Editing a nanobody against a Gemmata plasmid stabilization system protein

The target is a plasmid stabilization system protein from Gemmata, or possibly one domain of it: MRCTVVWRETALQQLAEIWMGATDRETVNRAVDNVDAELLDDPDQKGEDYFGDRYILNSVIWALYHVVPGDLMVHVLQVGRIGIDRPHERAP

The starting nanobody, numbered sequentially along its chain: QVQLVESGGGLVQAGGSLRLSCAASGNIRSIDAVGWYRQTPGSQRELVATINGVFGGYAGNTNYVDSVKGRFTISGDNAKNTVYLQMSSLKPEDTAVYYCNLVQVDPGSTRVTDYWGQGTQVTVSS

The two are predicted to dock like this:
């Protein structure tokens, strides 16, 4: 079932930070594209449970997302670098 | 299209100060980050400092490479679409061409676009 993927502002700001610090920006681009593509179809059957949300890994990034029941919508809540950032550790 | 113009470089004695400016013009979008990078001949560009969200109207997070912490300050002026790098306690090792990079993320597509300035030379004499 095809979904609409919406990136929340926090996730977009995190993406910009990852991009600014990356030594290989094209690898980050491909990882983001792959995450988007993965979440378009059956996102509730992908990734792992994370306290009512889900997370998925691709290449150099992870994404924390929420599937909105009944609306065919996915909200990307956070992104981070695998092995460096952790979900919900982005508080100031 | 976005254009970036760096200014403020020059020759300065060790211990001195300079303020670099990066003025952005053109079609500025809502989600952004700006970084200062520097490069010496024969090396890859090195990240120096970043600031998020200046042109989007958010108070941005800043980050610095360890070698400049406490000496350099990145800041933004949203009204002028300009980002500054205040450099103090300059050392000969800070000699490089300094480049400004603007990164914009399109909220609708997550496409990342970046723009570079042409660079400004900073030379710190001993």

All structures here, and all verdicts on whether binding rises, falls or holds, are computed rather than measured.

What happens when the nanobody's tyrosine 58, in the CDR2 loop, is changed to glycine?

Result: Computed binding stays about the same, and the starting design remains the baseline. The edit removes a whole aromatic side chain, but neither version has a reliable predicted position on the target, so there are no contacts to compare.

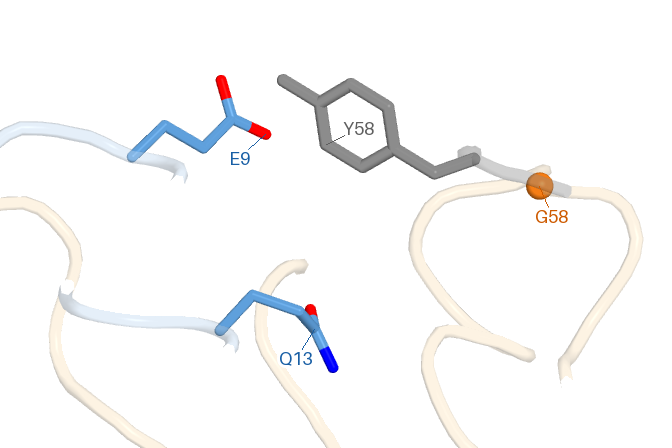
Tyrosine 58 to glycine near target Glu9 and Gln13, with the old side chain gray, the new one orange and target residues blue. These views use one predicted model apiece and draw its polar contacts as dashes; the text goes by what most predictions agree on, which may be fewer bonds.

What about tyrosine 58 to aspartate, together with threonine 110 to serine in CDR3?

Result: Computed binding goes down. The mutant adds a negative charge to one loop and takes a methyl group from another. Its placement is still uncertain, and either edit could be responsible.

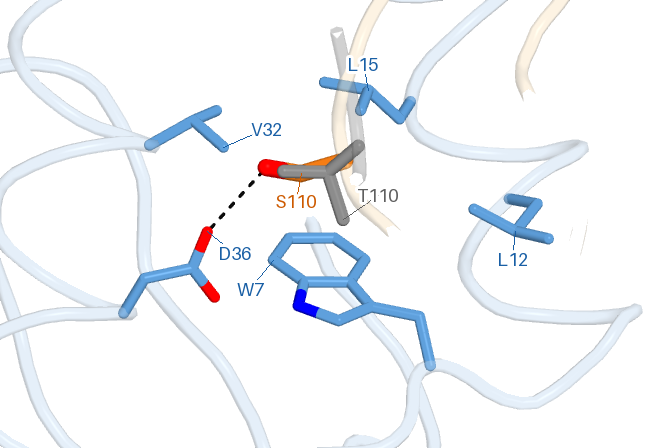
Threonine 110 to serine, with target Trp7, Leu12, Leu15, Val32 and Asp36.

How does the nanobody fare with threonine 50 to tyrosine in CDR2 and proline 107 to leucine in CDR3?

Result: This pair lowers computed binding. Tyrosine needs much more room than threonine, and leucine lifts the backbone restraint that proline imposes. Without a dependable model of the complex, neither can be singled out.

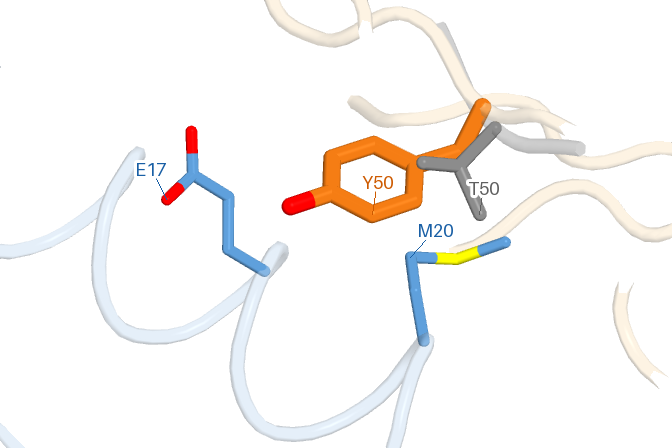
Threonine 50 to tyrosine, with target Glu17 and Met20.

What do glycine 35 to lysine in CDR1 and proline 107 to arginine do together?

Result: Computed binding goes down. Both edits put long, positively charged side chains in place of compact residues, and the mutant still finds no clear way to sit on the target.

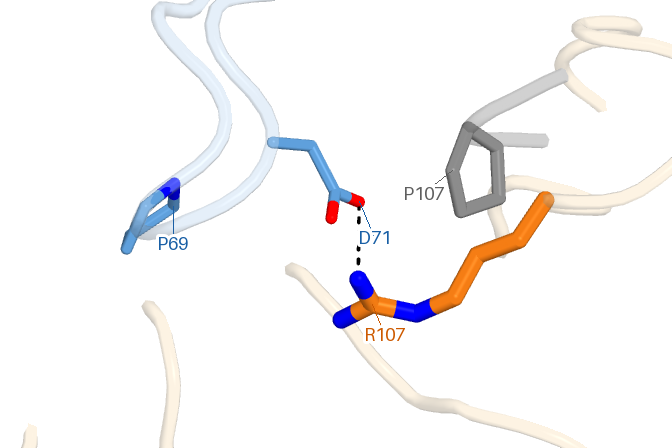
Proline 107 to arginine near target Pro69 and Asp71, with the old binder laid onto the new pose.

What if CDR3 takes both valine 103 to methionine and aspartate 114 to glycine?

Result: Down goes computed binding. One side chain grows longer while the other disappears along with its negative charge. The docking remains unresolved, so contacts cannot tell us which matters.

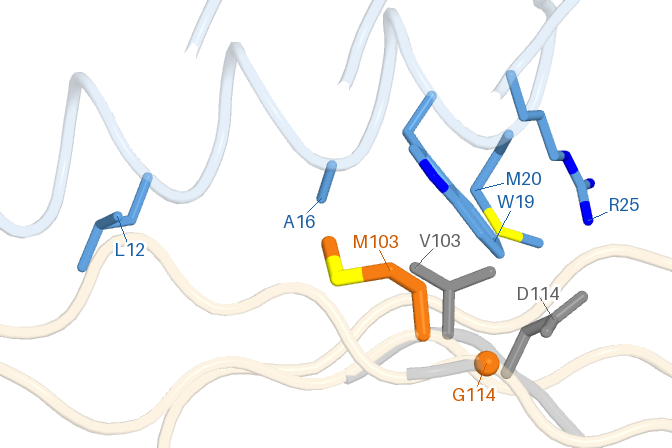
Valine 103 to methionine and aspartate 114 to glycine, with target Leu12, Ala16, Trp19, Met20 and Arg25.

How does valine 34 to proline, in CDR1, work out?

Result: The mutant's computed binding goes down. Proline restricts the backbone and cannot donate a backbone hydrogen bond, so it may disturb the nanobody's own shape. That is an inference from chemistry, since neither version docks convincingly.

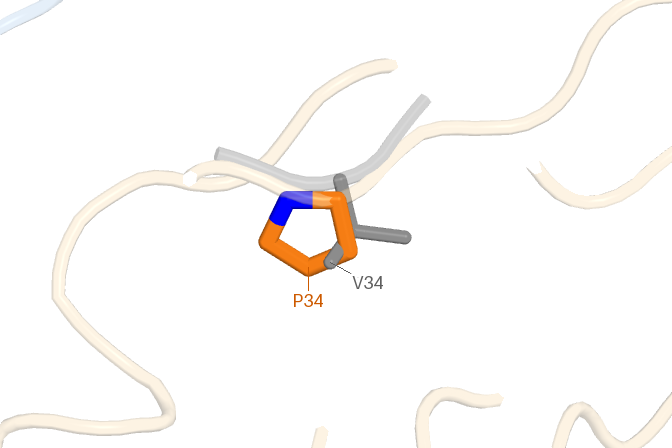
Valine 34 to proline, with the old binder laid onto the new pose and no target residue close enough to draw.

What does proline 107 to tyrosine do alone?

Result: Computed binding goes down, again with no trustworthy placement. Leucine, arginine and tyrosine here have all appeared in poorer mutants. Proline may help shape CDR3, though only this mutant tests the position by itself.

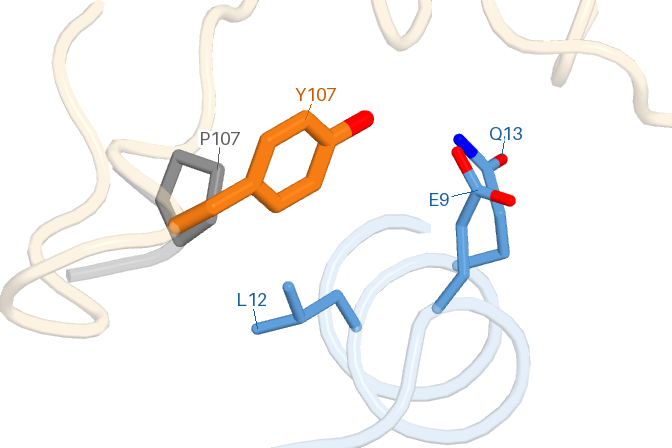
Proline 107 to tyrosine, with target Glu9, Leu12 and Gln13.

What comes of glycine 35 to leucine combined with aspartate 114 to isoleucine?

Result: Computed binding falls. Both new side chains are hydrophobic, but the added greasy surface produces no well-defined interface, and their separate effects are unknown.

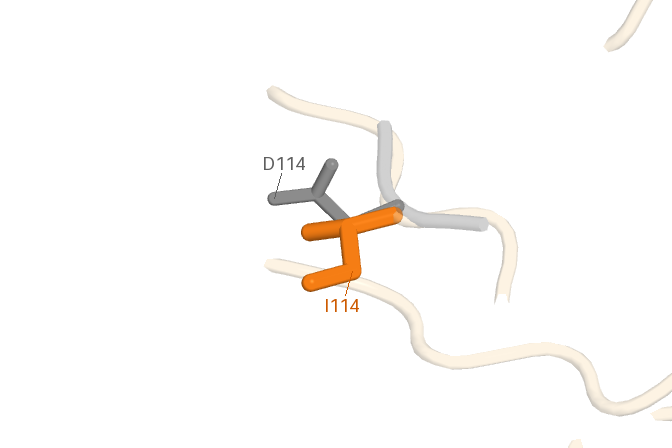
Aspartate 114 to isoleucine, with the old binder laid onto the new pose and no target residue within drawing range.

How about tyrosine 58 to arginine?

Result: Computed binding goes down, and the complex stays ill-defined. Glycine was tolerated here, whereas charges of both signs have accompanied a drop. The position may dislike charge, although aspartate came with a second edit.

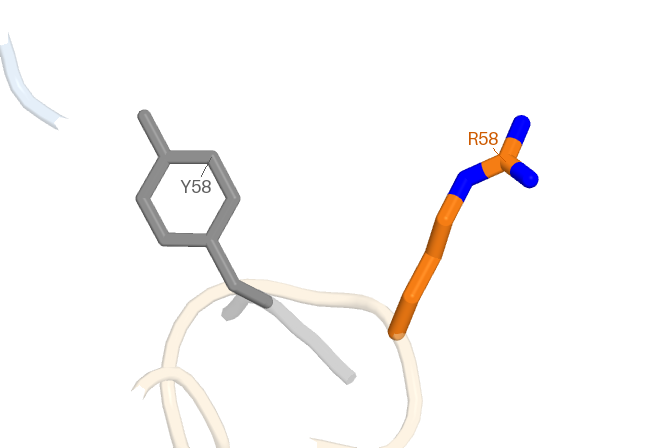
Tyrosine 58 to arginine, with the old binder laid onto the new pose and no target residue near enough to show.

What happens with serine 109 to threonine, in CDR3?

Result: Computed binding goes up, and this mutant becomes the baseline. The nanobody now has a credible predicted pose, with CDR3 lying against the target's helical surface around Ala16, Trp19 and Met20. Thr109 itself makes no consistent contact with the target, so contacts at this position don't explain the gain. Its branched side chain may favor a loop shape that presents the neighboring residues well.

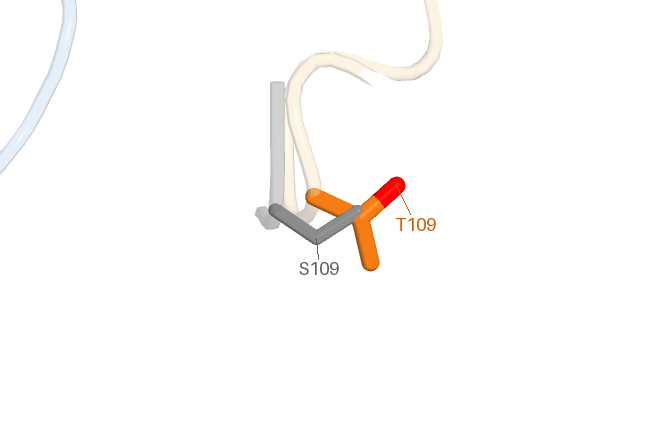
Serine 109 to threonine, with no target residue close enough to draw.

On this baseline, what is the effect of valine 105 to glutamine, also in CDR3?

Result: Computed binding goes down sharply. The nanobody's Val105 rests against target Ala16, a snug meeting of small nonpolar groups. Glutamine is longer and ends in a polar amide that needs hydrogen-bond partners, which an alanine side chain cannot offer. That mismatch plausibly explains why the mutant no longer docks reliably.

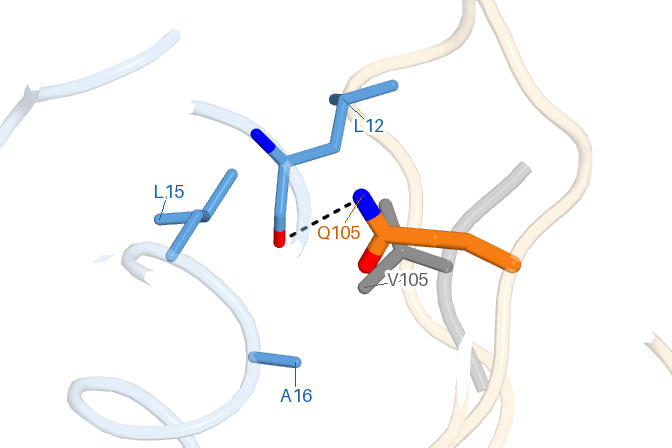
Valine 105 to glutamine, with target Leu12, Leu15 and Ala16.

What about two CDR2 edits, threonine 50 to glycine and glycine 53 to arginine?

Result: There is a large drop in computed binding. In the baseline, Thr50 grazes target Met20 and Gly53 just reaches target Gln13; in the mutant, the whole pose becomes uncertain. Removing threonine could leave a gap, and arginine could crowd the helix, but the pair doesn't separate these possibilities.

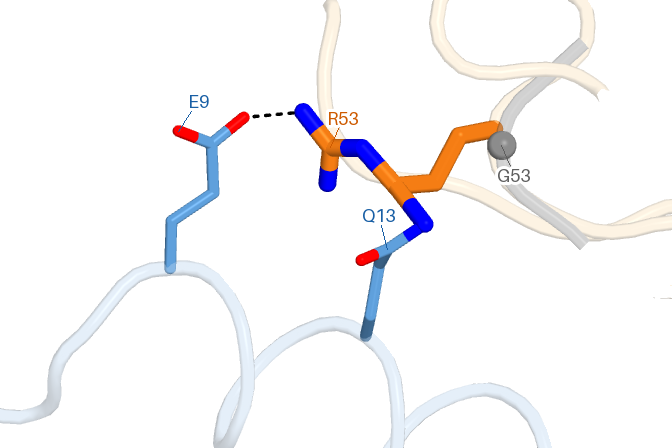
Glycine 53 to arginine, with target Glu9 and Gln13.

How does threonine 50 to asparagine fare on its own?

Result: Computed binding goes down steeply, and the defined pose is lost. Thr50 has only a light contact with target Met20, yet a residue of similar size cannot stand in for it. With tyrosine and glycine also appearing in poorer mutants, threonine's branched, partly nonpolar shape may matter, either beside the methionine or within the nanobody's fold.

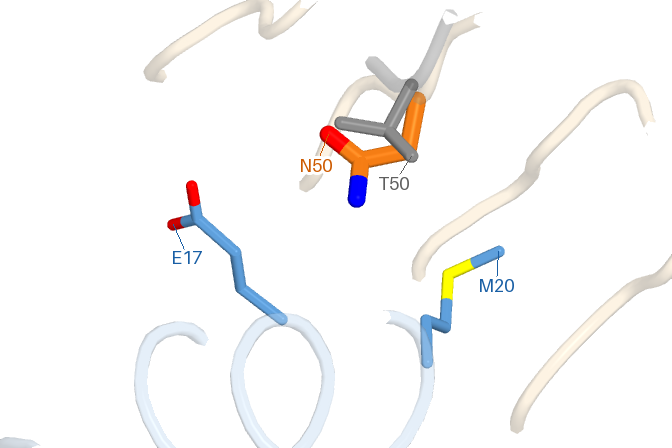
Threonine 50 to asparagine, with target Glu17 and Met20.

What does valine 103 to alanine do in CDR3?

Result: Computed binding goes up by a wide margin, making this the new baseline. Val103 pressed against target Ala16, Trp19 and Met20, whereas Ala103 only brushes Ala16 and Met20. The new contacts appear elsewhere: the nanobody's Asp32 meets target Gln13, its Ala33 meets target Glu17, and its Thr50 hydrogen bonds to that same glutamate. Its Ile31 loses contact with target Leu12.

A likely reading is that valine was too bulky, and trimming it lets the other loops settle against the helix. The earlier drop with methionine here fits that idea, though it involved another edit.

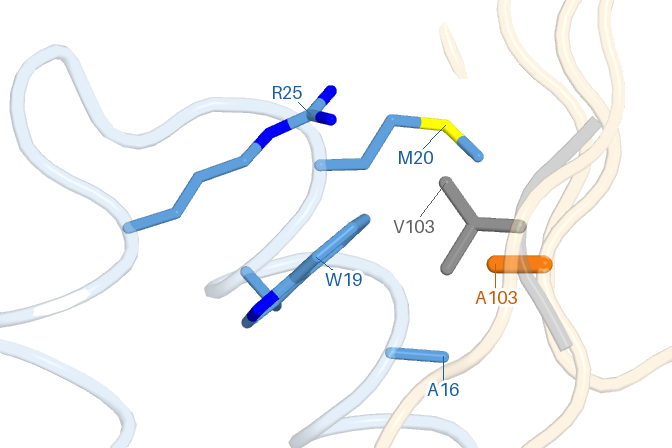
Valine 103 to alanine, with target Ala16, Trp19, Met20 and Arg25.

With Ala103 in place, what comes of valine 112 to leucine in CDR3?

Result: Computed binding goes down. Val112 lies against target Trp19, and leucine keeps that contact while reaching Leu15 and Ala16 too. Elsewhere, the nanobody's Ile31 gains target Leu12 and Gln13 and its Ala103 gains Trp19, but the contacts that Asp32, Ala33 and Thr50 had just picked up disappear. Leucine may be too large for a comfortable fit, although the contacts alone don't settle the cause.

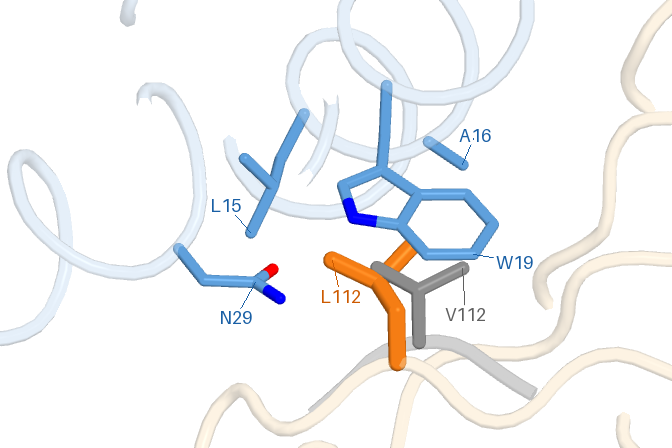
Valine 112 to leucine, with target Leu15, Ala16, Trp19 and Asn29.

What happens if CDR2 takes glycine 57 to asparagine?

Result: Computed binding holds about level, and the baseline keeps its glycine. Neither residue makes a lasting contact with the target, so the added amide probably has room but nothing useful to do.

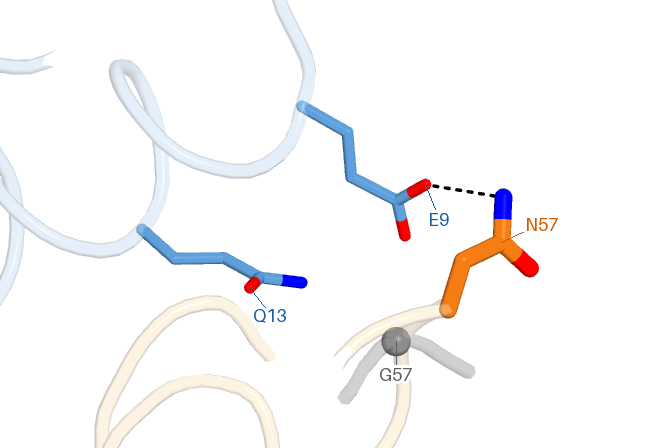
Glycine 57 to asparagine, with target Glu9 and Gln13.

What do glutamine 104 to glutamate and threonine 110 to valine do together in CDR3?

Result: Computed binding goes up, and both edits join the baseline. Position 104 has no persistent target contact before or after. Position 110 sits against target Trp7, on a strand, and target Val32, on a helix, in both versions. Valine keeps threonine's shape but swaps its hydroxyl for a methyl, which should suit this hydrophobic patch. Still, neither edit is tested alone, so neither can take the credit.

The nanobody's Ile31 also gains target Leu12 and Gln13, and its Ala103 gains Trp19, while Asp32 loses its packing on Gln13 and Ala33 and Thr50 lose their links to Glu17. The same rearrangement accompanied a drop with Leu112, so it cannot by itself explain this rise.

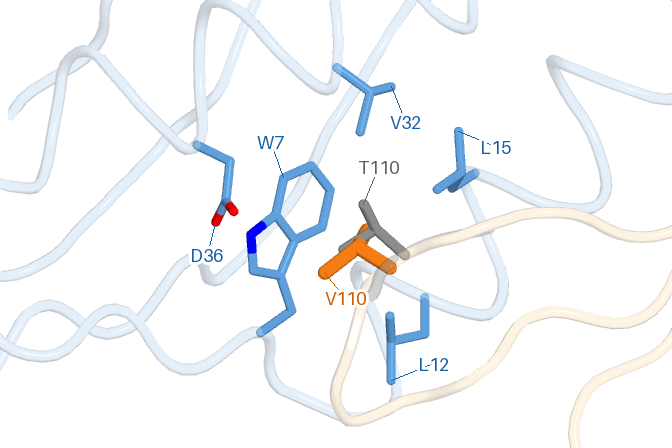
Threonine 110 to valine, with target Trp7, Leu12, Leu15, Val32 and Asp36.

How does CDR1 respond to aspartate 32 to isoleucine plus valine 34 to proline?

Result: Computed binding goes far down. The nanobody's Asp32 and Val34 make glancing contacts with target Ala16 and Met20, respectively, and the mutant cannot be placed with any certainty. Proline is a suspect because it lowered computed binding alone in the starting design, but isoleucine may contribute.

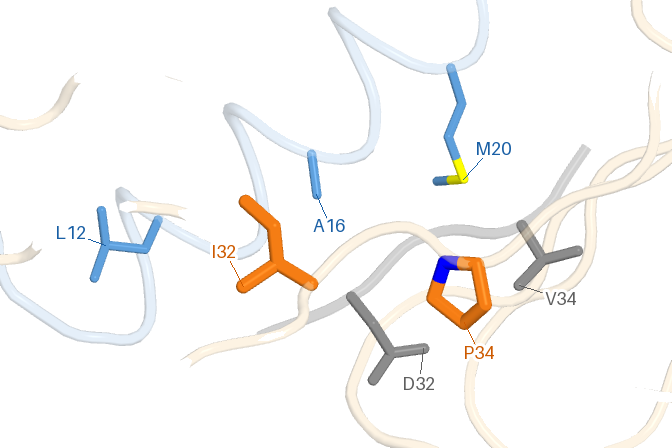
Aspartate 32 to isoleucine and valine 34 to proline, with target Leu12, Ala16 and Met20.

What about tyrosine 58 to lysine?

Result: Computed binding goes down. The baseline's Tyr58 leans on target Gln13, while lysine finds no stable partner, and the nanobody's Ile31 loses target Leu12 and Gln13 as well. The ring may support this edge of the interface. Since glycine was tolerated in the poorly docked starting design, an unwelcome charge is another explanation, consistent with the arginine and aspartate mutants.

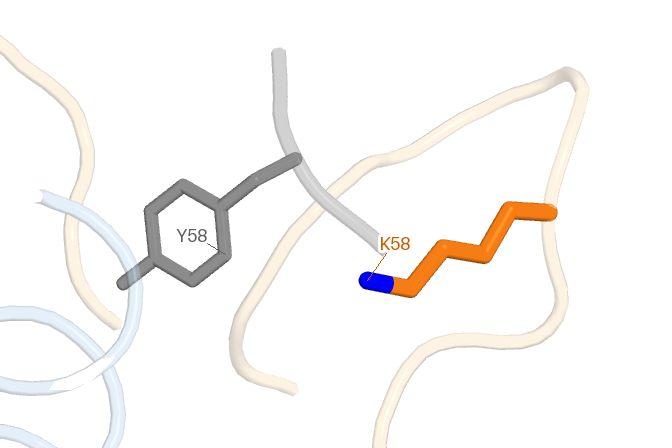
Tyrosine 58 to lysine, with the old binder laid onto the new pose and no target residue close enough to draw.

The best design carries valine 103 to alanine, glutamine 104 to glutamate, serine 109 to threonine and threonine 110 to valine, all in CDR3. Its computed binding is far above the starting design's, and its interface is confidently predicted.

Its sequence is: QVQLVESGGGLVQAGGSLRLSCAASGNIRSIDAVGWYRQTPGSQRELVATINGVFGGYAGNTNYVDSVKGRFTISGDNAKNTVYLQMSSLKPEDTAVYYCNLAEVDPGTVRVTDYWGQGTQVTVSS

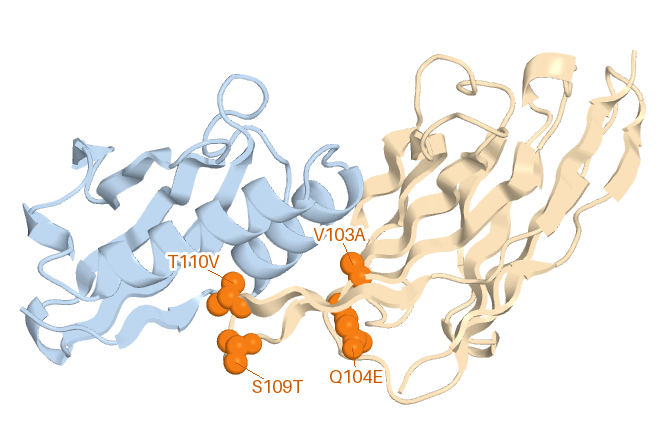
The final complex, with the target pale blue, the binder pale orange and side chains that differ from the start as orange spheres.

The predictions favor a binder that covers the target's helical face from Leu12 to Met20 with compact nonpolar side chains. The nanobody's Ala103 and Val112 lie on target Trp19, its Val105 on Ala16, its Ala33 on Ala16 and Met20, and its Thr50 on Met20. At the margins, its Ile31 covers target Leu12 and Gln13, its Tyr58 rests on Gln13, and its Val110 sits on target Trp7 and Val32. Thr109 is favored too, possibly for loop shape.

Around this core, the modelled interface pairs the target's charges with polar side chains. Target Arg25 forms a salt bridge with the nanobody's Asp114 and hydrogen bonds with its Asn101 and framework Tyr37. All three also pack against target Trp19 or Met20, and Tyr37 hydrogen bonds to the Met20 backbone. Target Glu17 takes hydrogen bonds from framework Asn61 and Asn63, with the nanobody's Asn52 alongside. None of these polar partners was edited alone, so their individual importance is untested.

On the nanobody, the predictions argue against extra bulk at 103 or 112, a long polar side chain at 105, charge at 58, proline at 34, and replacing Thr50 or Pro107. Above all, they favor a close fit around target Ala16, Trp19 and Met20, where a smaller side chain can do more than a larger one.